# A nanobody against the helices of a bacterial v-SNARE domain protein

The target was a bacterial vesicle transport v-SNARE N-terminal domain-containing protein, possibly a single domain of it: MRTSGFTGIPGDNAMSIRTIAKDLYRLRREVEQLEKEIRTVPVEKQEEVKTRLRKQRAELERVQRMLDGAKEKPAYRIPR

The starting binder was a nanobody of 119 residues: QVKLQESGGGLVQPGGSLRLSCASSVPVSRIYIMGWYRQAPGKQRELVAGILSDGATNYADSVKGRFTISRDDAKNTVFLQMNSLTTEDTAVYYCNADAILGGGLYDYWGQGTQVTVSS

This is the structural model for those sequences.
């Protein structure tokens, strides 16, 4: 059950934000390594590297959304 | 959504040349990776040539020196110049693009164009 009562406090929330930020940094480095790797792999391996890159970028996007949601102030949303 | 449309395939004699085109619905200079794949009957699809957004290219060993991938940003088109064709080059050729949208990487494919090398 997620609730809207999270504004204000919590040492737990601050710890979660720090943990999420560390994960985000690690994922960015992993994506950067895959982007370097794709430039040098044999053509026969390129699709394998692209598949890993797609997975890691999807995870990066998911973790970025977790960080955005863990901040107390919601990010301004683009109007419809 | 990226839409890709191939053209330029056909029947050609061994030793001949063809130039394939892949028109993109979005600027090709902003697509992360584009490439040409081919698939002969009964075989797995294979990458033949790729081009990154910064212009770096790579080629399968079987086509190095014969095929050239290039990009025309003004026409939103990627080309594959195919020279010194042999019957082993007979395949359906597909244009492929991987684009970064909203942080994720998504792949897109054309419908393919047939290349037949036969005497």
């Amino acid at each position: 059950m997620r609730t809207s009562g999270f504004t204000g406090i919590p040492g737990d929330n601050a710890m979660s934000i720090r943990t999420i930020a560390k994960d985000l940094y690690r994922l960015r480095r992993e994506v950067e390594q895959l982007e370097k790797e794709i430039r040098t792999v044999p053509v026969e391996k390129q699709e394998e590297v692209k598949t890993r890159l797609r997975k890691q970028r999807a995870e990066l996007e998911r973790v970025q959304r977790m960080l955005d949601g863990a901040k107390e102030k919601p990010a301004y949303r683009i109007p419809r | 959504q990226v839409k890709l449309q191939e053209s330029g395939g056909g029947l050609v004699q061994p030793g001949g040349s063809l130039r394939l085109s892949c028109a993109s619905s979005v600027p090709v200079s902003r697509i992360y990776i584009m490439g040409w794949y081919r698939q002969a009957p009964g075989k797995q699809r294979e990458l033949v040539a790729g081009i990154l957004s910064d212009g770096a290219t790579n080629y399968a060993d079987s086509v190095k020196g014969r095929f050239t991938i290039s990009r025309d940003d003004a026409k939103n088109t990627v080309f594959l110049q195919m020279n010194s064709l042999t019957t082993e080059d007979t395949a359906v050729y597909y244009c492929n693009a991987d684009a970064i949208l909203g942080g994720g990487l998504y792949d897109y494919w054309g419908q393919g164009t047939q290349v037949t090398v036969s005497s």

The site lay on the target's helices, from E35 to E61. It combined hydrophobic side chains (I38, V43, L53) with basic ones (R39, K50, R54, R57) and several glutamates. The binder's CDR1 lay against the target's I38 and L53, CDR2 against R39 and V43, and CDR3 along the basic stretch from K50 to R57. In the framework, binder Y37 hydrogen-bonded to target E47 and K50, and binder L47 rested on target V43 and Q46.

All structures and outcomes here were model predictions, and experiments might show otherwise. Each design was made from the best one so far, the incumbent, and compared with it. Edits always refer to the binder, whose residues are numbered sequentially rather than by an antibody scheme.

## The three loops and the helical face

The first design combined L52T and G104S. In CDR2, L52 had rested against target R39, while G104 in CDR3 had only grazed target R57 and E61. The pair was far less likely to bind, by the model, and was dropped. No reliable pose emerged. Threonine may have offered too little surface to the arginine, but the two effects could not be separated.

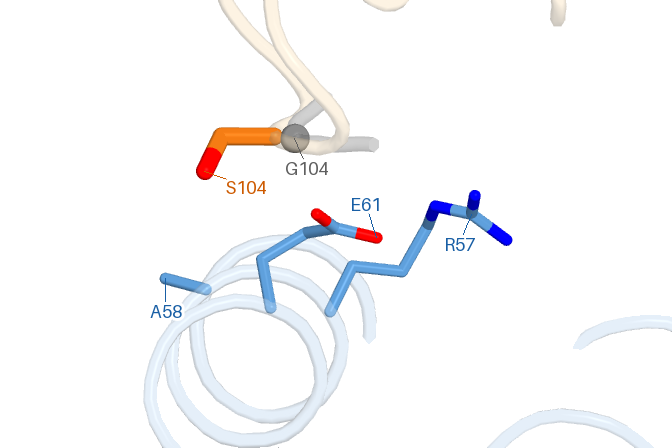
G104S near target R57, A58 and E61, with the old side chain in gray, the new one in orange and target residues in blue. Each close-up shows one of several predicted models, with close polar atoms joined by dashes; the text goes by what most predictions agree on, which may be fewer bonds.

Next came Y32R with G102V. Y32 in CDR1 had leaned on target E35 and L53, and G102 had brushed target E61. Predicted binding was much weaker, and the model could not place the binder with confidence. An arginine might suit the glutamate, but it would trade an aromatic face for a charge beside the leucine. The valine could also have strained CDR3.

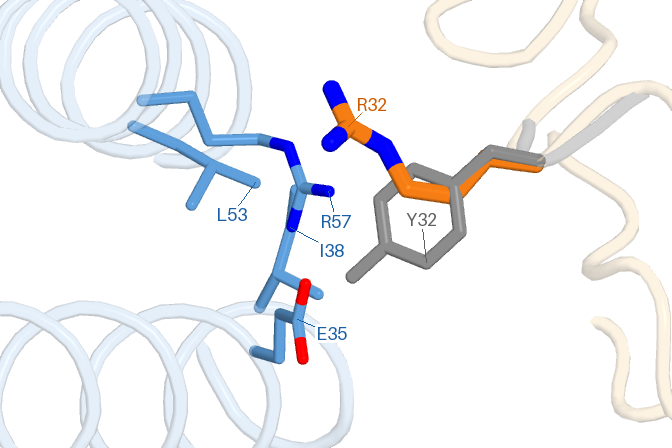
Y32R, laid onto the earlier design's pose, with target E35, I38, L53 and R57.

G104E alone put an acid in place of the glycine that skirted target R57 and E61. This design was predicted to bind far more weakly, leaving the starting sequence as the incumbent. Without a dependable pose the cause was uncertain, though repulsion from target E61 may have outweighed any attraction to the arginine.

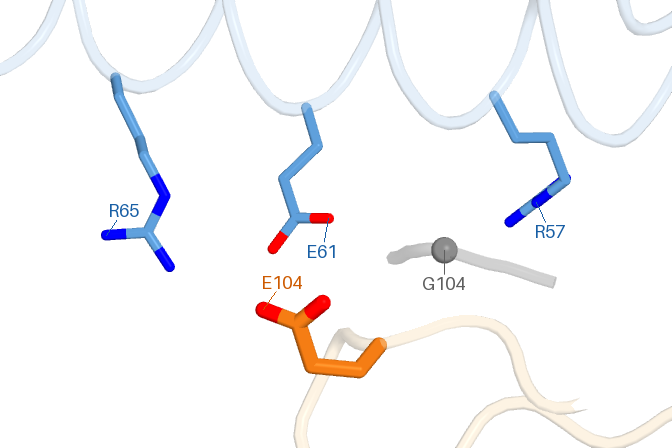
G104E, laid onto the earlier design's pose, with target R57, E61 and R65.

## CDR2 and the surface around target R39

L52F exchanged the leucine lying on target R39 for an aromatic ring. The design was predicted to bind more tightly and became the incumbent. F52 kept the contact with R39 and also reached target I38. The broader side chain probably covered both the isoleucine and the aliphatic stem of the arginine, a reminder that a charged residue can offer packing surface too.

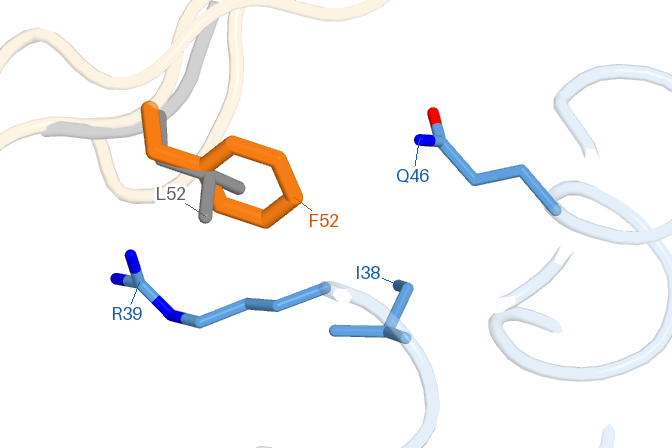
L52F beside target I38, R39 and Q46.

N58R lengthened a CDR2 residue that had sat against target V43. Predicted binding was essentially unchanged, and the edit was not kept. The arginine preserved that contact and added hydrogen bonds to the target backbone at I38, R39 and V41. The cost of ordering a flexible side chain and stripping away its water may have cancelled their benefit.

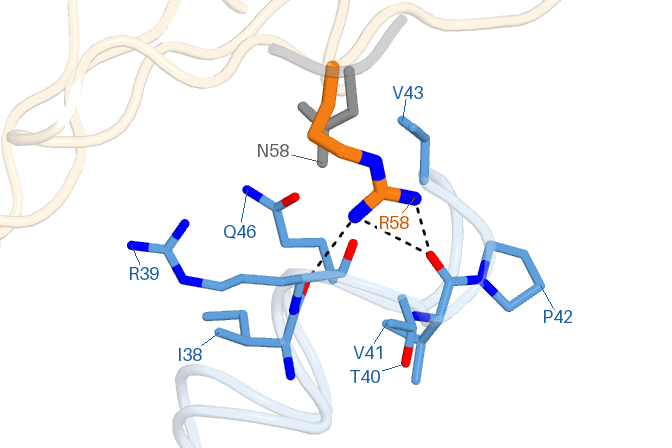
N58R with target I38, R39, T40, V41, P42, V43 and Q46.

A56F was paired with G103S. A56 had made only glancing contact with target R39, whereas the backbone of G103 had hydrogen-bonded to target R57. By the model, the design was less likely to bind, so the incumbent stood. F56 packed against R39, but S103 lost the hydrogen bond and merely brushed target E61. Binder I100 gained contact with target K50 and L53, while binder L105 left target L53 and R54, and binder D107 stopped packing on R54. This rearrangement suggested that the glycine had helped to shape CDR3, although neither edit was tested alone.

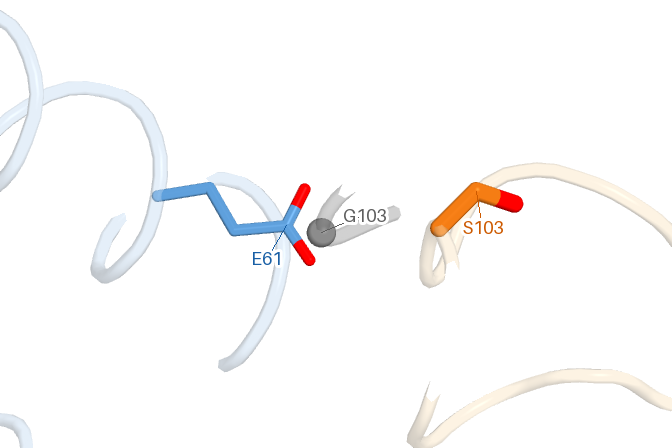
G103S near target E61, with the old binder laid onto the new pose.

## The basic stretch and the edges of the site

D98N removed the charge from a CDR3 residue that had packed on target K50 and formed salt bridges with both K50 and R54. The design was about as likely to bind as the incumbent, by the model, and D98 stayed. The asparagine still lay against the lysine and hydrogen-bonded to the arginine, though binder D107 no longer packed on R54. A neutral polar group of the same size apparently served as well as the acid.

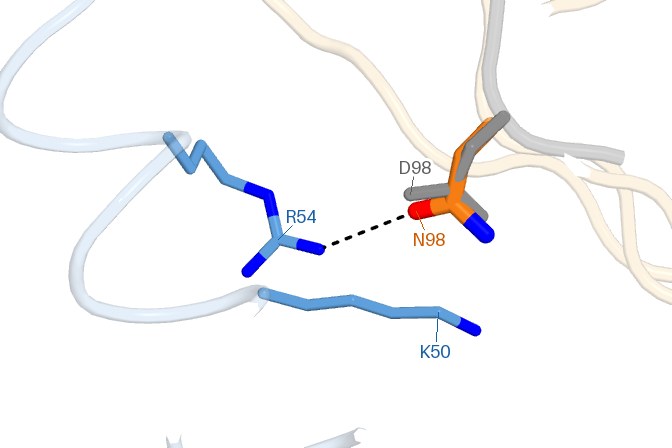
D98N with target K50 and R54.

Y59V and G102H altered two peripheral residues, which had lightly touched target V43 and E61 respectively. Predicted binding hardly moved, and neither edit was retained. Both replacements stayed at the margin. Binder A60 gained contact with target V43, and binder D61 formed a backbone-mediated hydrogen bond with target E44, but these additions seemed to count for little.

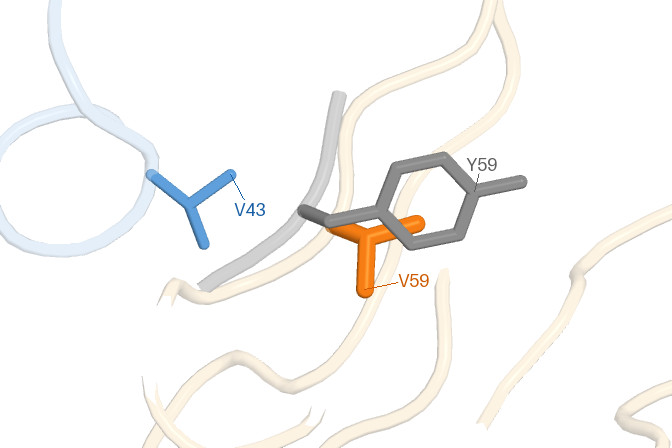
Y59V near target V43.

Y59M replaced the same tyrosine at the fringe of target V43, this time on its own. The model found binding neither more nor less likely, and the incumbent remained. Methionine, like valine, scarcely met the target, suggesting that this side chain contributed little to recognition.

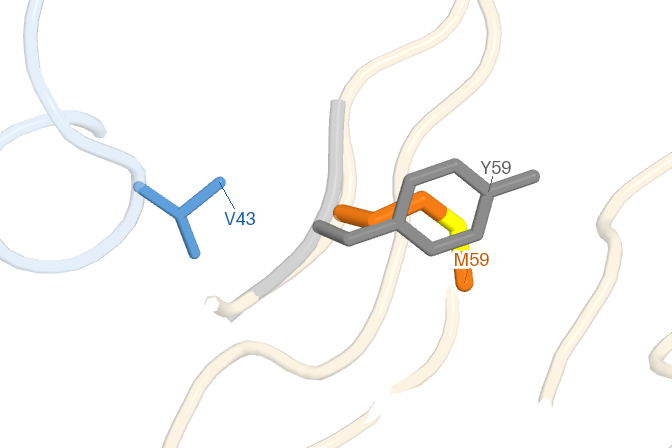
Y59M near target V43.

## CDR3 and its neighbors along target K50 to E61

I100L and G102D changed an isoleucine that had packed on target R57 and the glycine at the edge of target E61. The design was predicted to bind more weakly and was set aside. L100 kept the arginine contact and D102 remained marginal, but the backbone bond from binder G103 to R57 disappeared, and binder D107 came close to the like-charged target E47. Either the altered branching or the added acid could have displaced the loop.

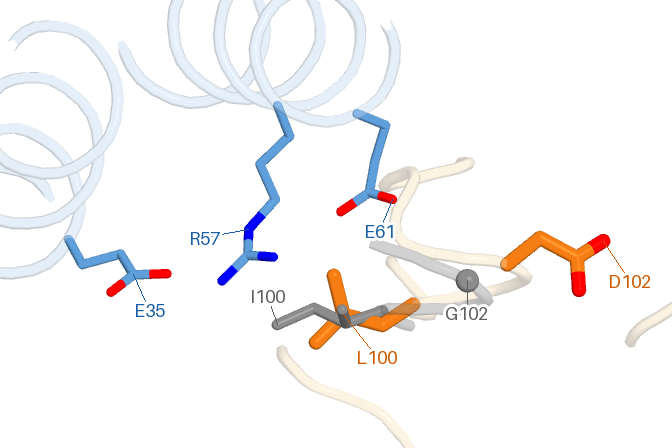
I100L and G102D with target E35, R57 and E61.

I33N and L105W involved two well-engaged hydrophobic residues. I33 in CDR1 had lain against target I38 and K50, and L105 had spanned target L53, R54 and R57. Binding became far less likely, by the model, which gave no trustworthy pose. Asparagine may have been too polar for the first position, or tryptophan too bulky for the second.

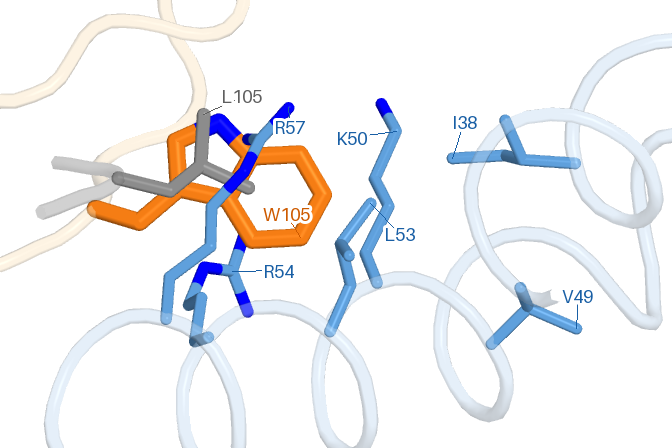
L105W with target I38, V49, K50, L53, R54 and R57.

G102N came with L105D, again changing the glycine near target E61 and the leucine across target L53, R54 and R57. Weaker binding was predicted, and both edits were discarded. N102 had no stable contact, and D105 only grazed R54. Binder I100 moved from target R57 to K50, L53 and R54, binder Y32 lost target L53, and binder N96 lost its hydrogen bond to target K50. Despite the nearby arginines, an acid seemed a poor substitute for the leucine's nonpolar surface.

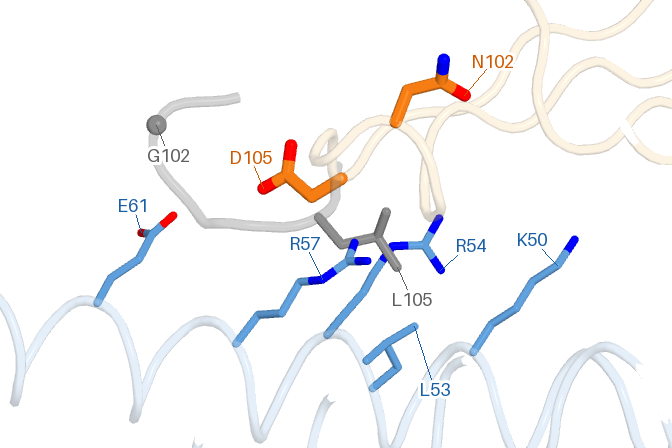
L105D and G102N with target K50, L53, R54, R57 and E61.

## The aromatic positions and the acids facing the target

Y32F was combined with D107E. In the incumbent, Y32 had packed on target L53, and D107 had both rested on target R54 and formed a salt bridge with it. The model predicted tighter binding, and this design took over as the incumbent. F32 contacted target E35 and I38 as well as L53. E107 preserved both interactions with R54, although it lay near the like-charged target E47. Removing the hydroxyl may have let the ring settle further onto the hydrophobic patch, but the gain belonged to the pair.

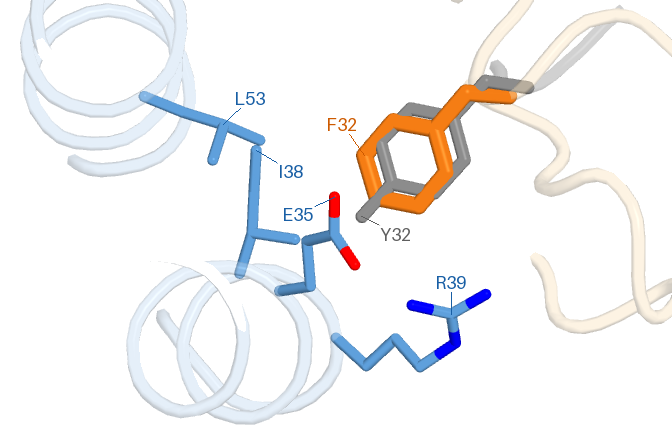
Y32F with target E35, I38, R39 and L53.

F52W and L105D replaced the ring on target I38 and R39 and the leucine on target L53, R54 and R57. Predicted binding fell sharply, and no convincing pose was found. L105D had already appeared in a weaker design, so the result did not establish whether tryptophan was too large for position 52.

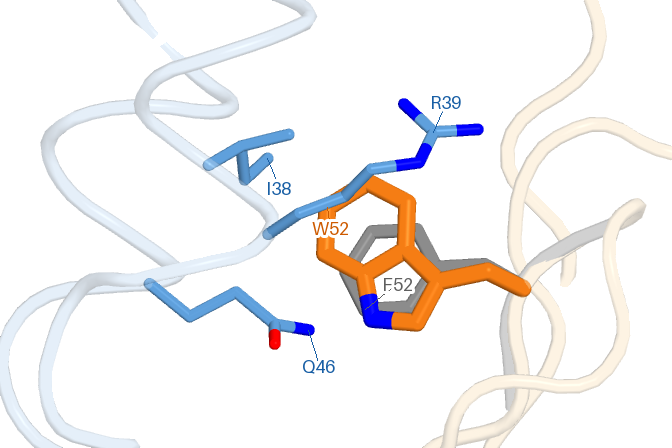
F52W, laid onto the earlier design's pose, with target I38, R39 and Q46.

N96K and D98Y changed two partners of target K50. N96 had hydrogen-bonded to it, and D98 had packed on it while pairing with both its charge and that of target R54. This design was much less likely to bind, by the model, and had no credible pose. A lysine facing a lysine was plausibly repulsive, and tyrosine may have crowded a space that accepted aspartate or asparagine.

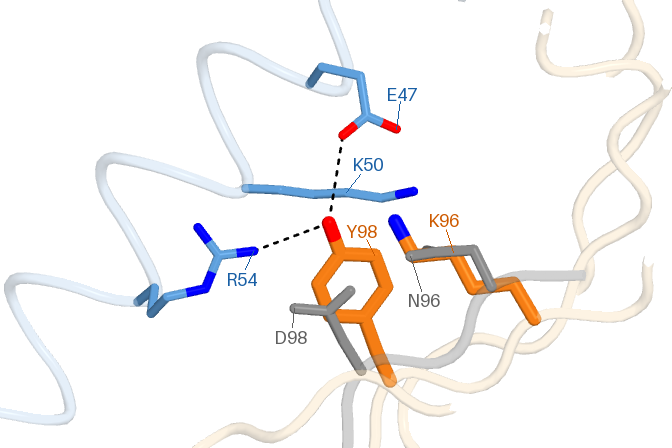
D98Y and N96K with target E47, K50 and R54.

F52Y was then tried with D98Y, adding a hydroxyl to the ring on target I38 and R39 and again replacing the aspartate between target K50 and R54. The prediction was for far weaker binding, so the incumbent held. The model settled on no clear pose. Because both designs containing D98Y fared so poorly, that edit was the likelier cause, and tyrosine at position 52 remained unresolved.

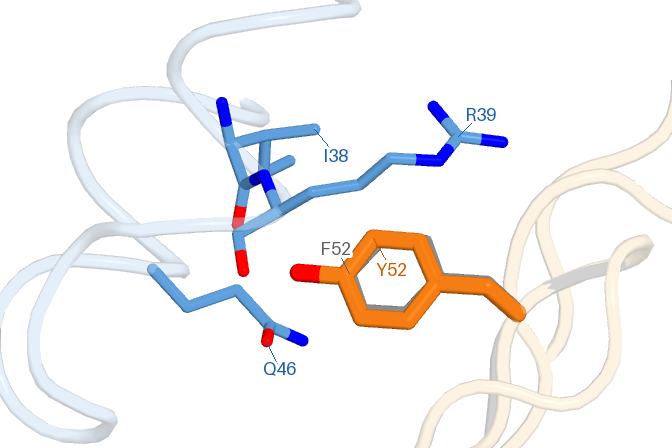
F52Y, laid onto the earlier design's pose, with target I38, R39 and Q46.

D54E and G104L extended the CDR2 aspartate that had formed a salt bridge with target R39, and the glycine that had skimmed target R57 and E61. The pair was predicted to bind more tightly and gave a new incumbent. Binder E54 kept the salt bridge and added packing against R39, while L104 lay on target A58 and E61. Binder E107 stopped packing on target R54 but retained its salt bridge. Leucine could have added surface without the charge conflict suspected for G104E, though its share of the gain was not isolated.

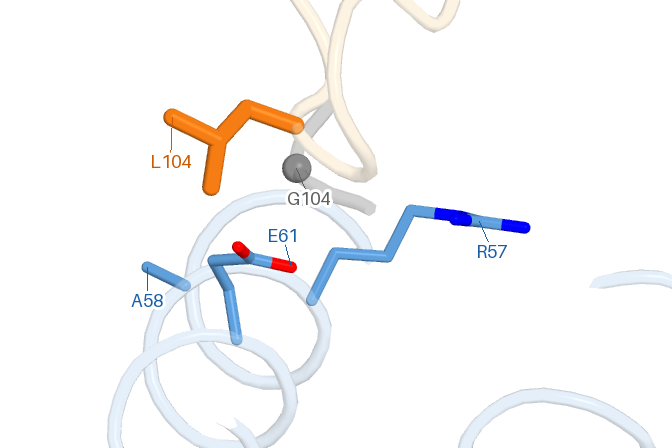
G104L with target R57, A58 and E61.

## The whole interface

That design was the best overall. It carried Y32F, L52F, D54E, G104L and D107E, had a confidently modelled interface, and was far more likely to bind than the starting nanobody, by the model.

Its sequence was: QVKLQESGGGLVQPGGSLRLSCASSVPVSRIFIMGWYRQAPGKQRELVAGIFSEGATNYADSVKGRFTISRDDAKNTVFLQMNSLTTEDTAVYYCNADAILGGLLYEYWGQGTQVTVSS

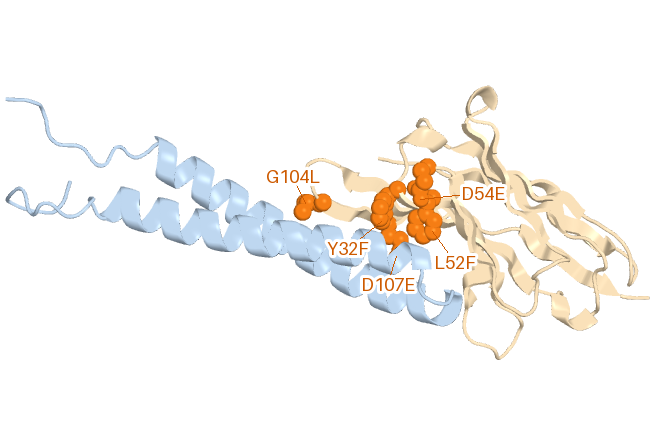
The final complex, with the target in pale blue, the binder in pale orange and the side chains that differ from the start as orange spheres.

The predictions favored nonpolar side chains spread along the helical face. Phenylalanine at binder position 52, over target I38 and R39, was the only improvement traced to a single edit. The preferred design also placed F32 and I33 on the patch around target I38, L105 on target L53 and R54, and L104 on target A58 and E61.

Around this packing, the favored arrangement used acids at binder positions 54 and 107 to meet target R39 and R54, and small polar residues at 96 and 98 to meet target K50. Charge at 98 was dispensable. Binder I100 and the backbone of G103 held target R57. The framework contacts of binder Y37 and L47 persisted but were never tested, and the substitutions tried at 58 and 59 made little difference.

The clearest thing to avoid was glutamate at binder position 104. With less certainty, since they came in pairs, the predictions also disfavored tyrosine at 98, lysine at 96, charged or polar replacements at 32, 33 and 105, and edits that cost G103 its backbone bond to the target.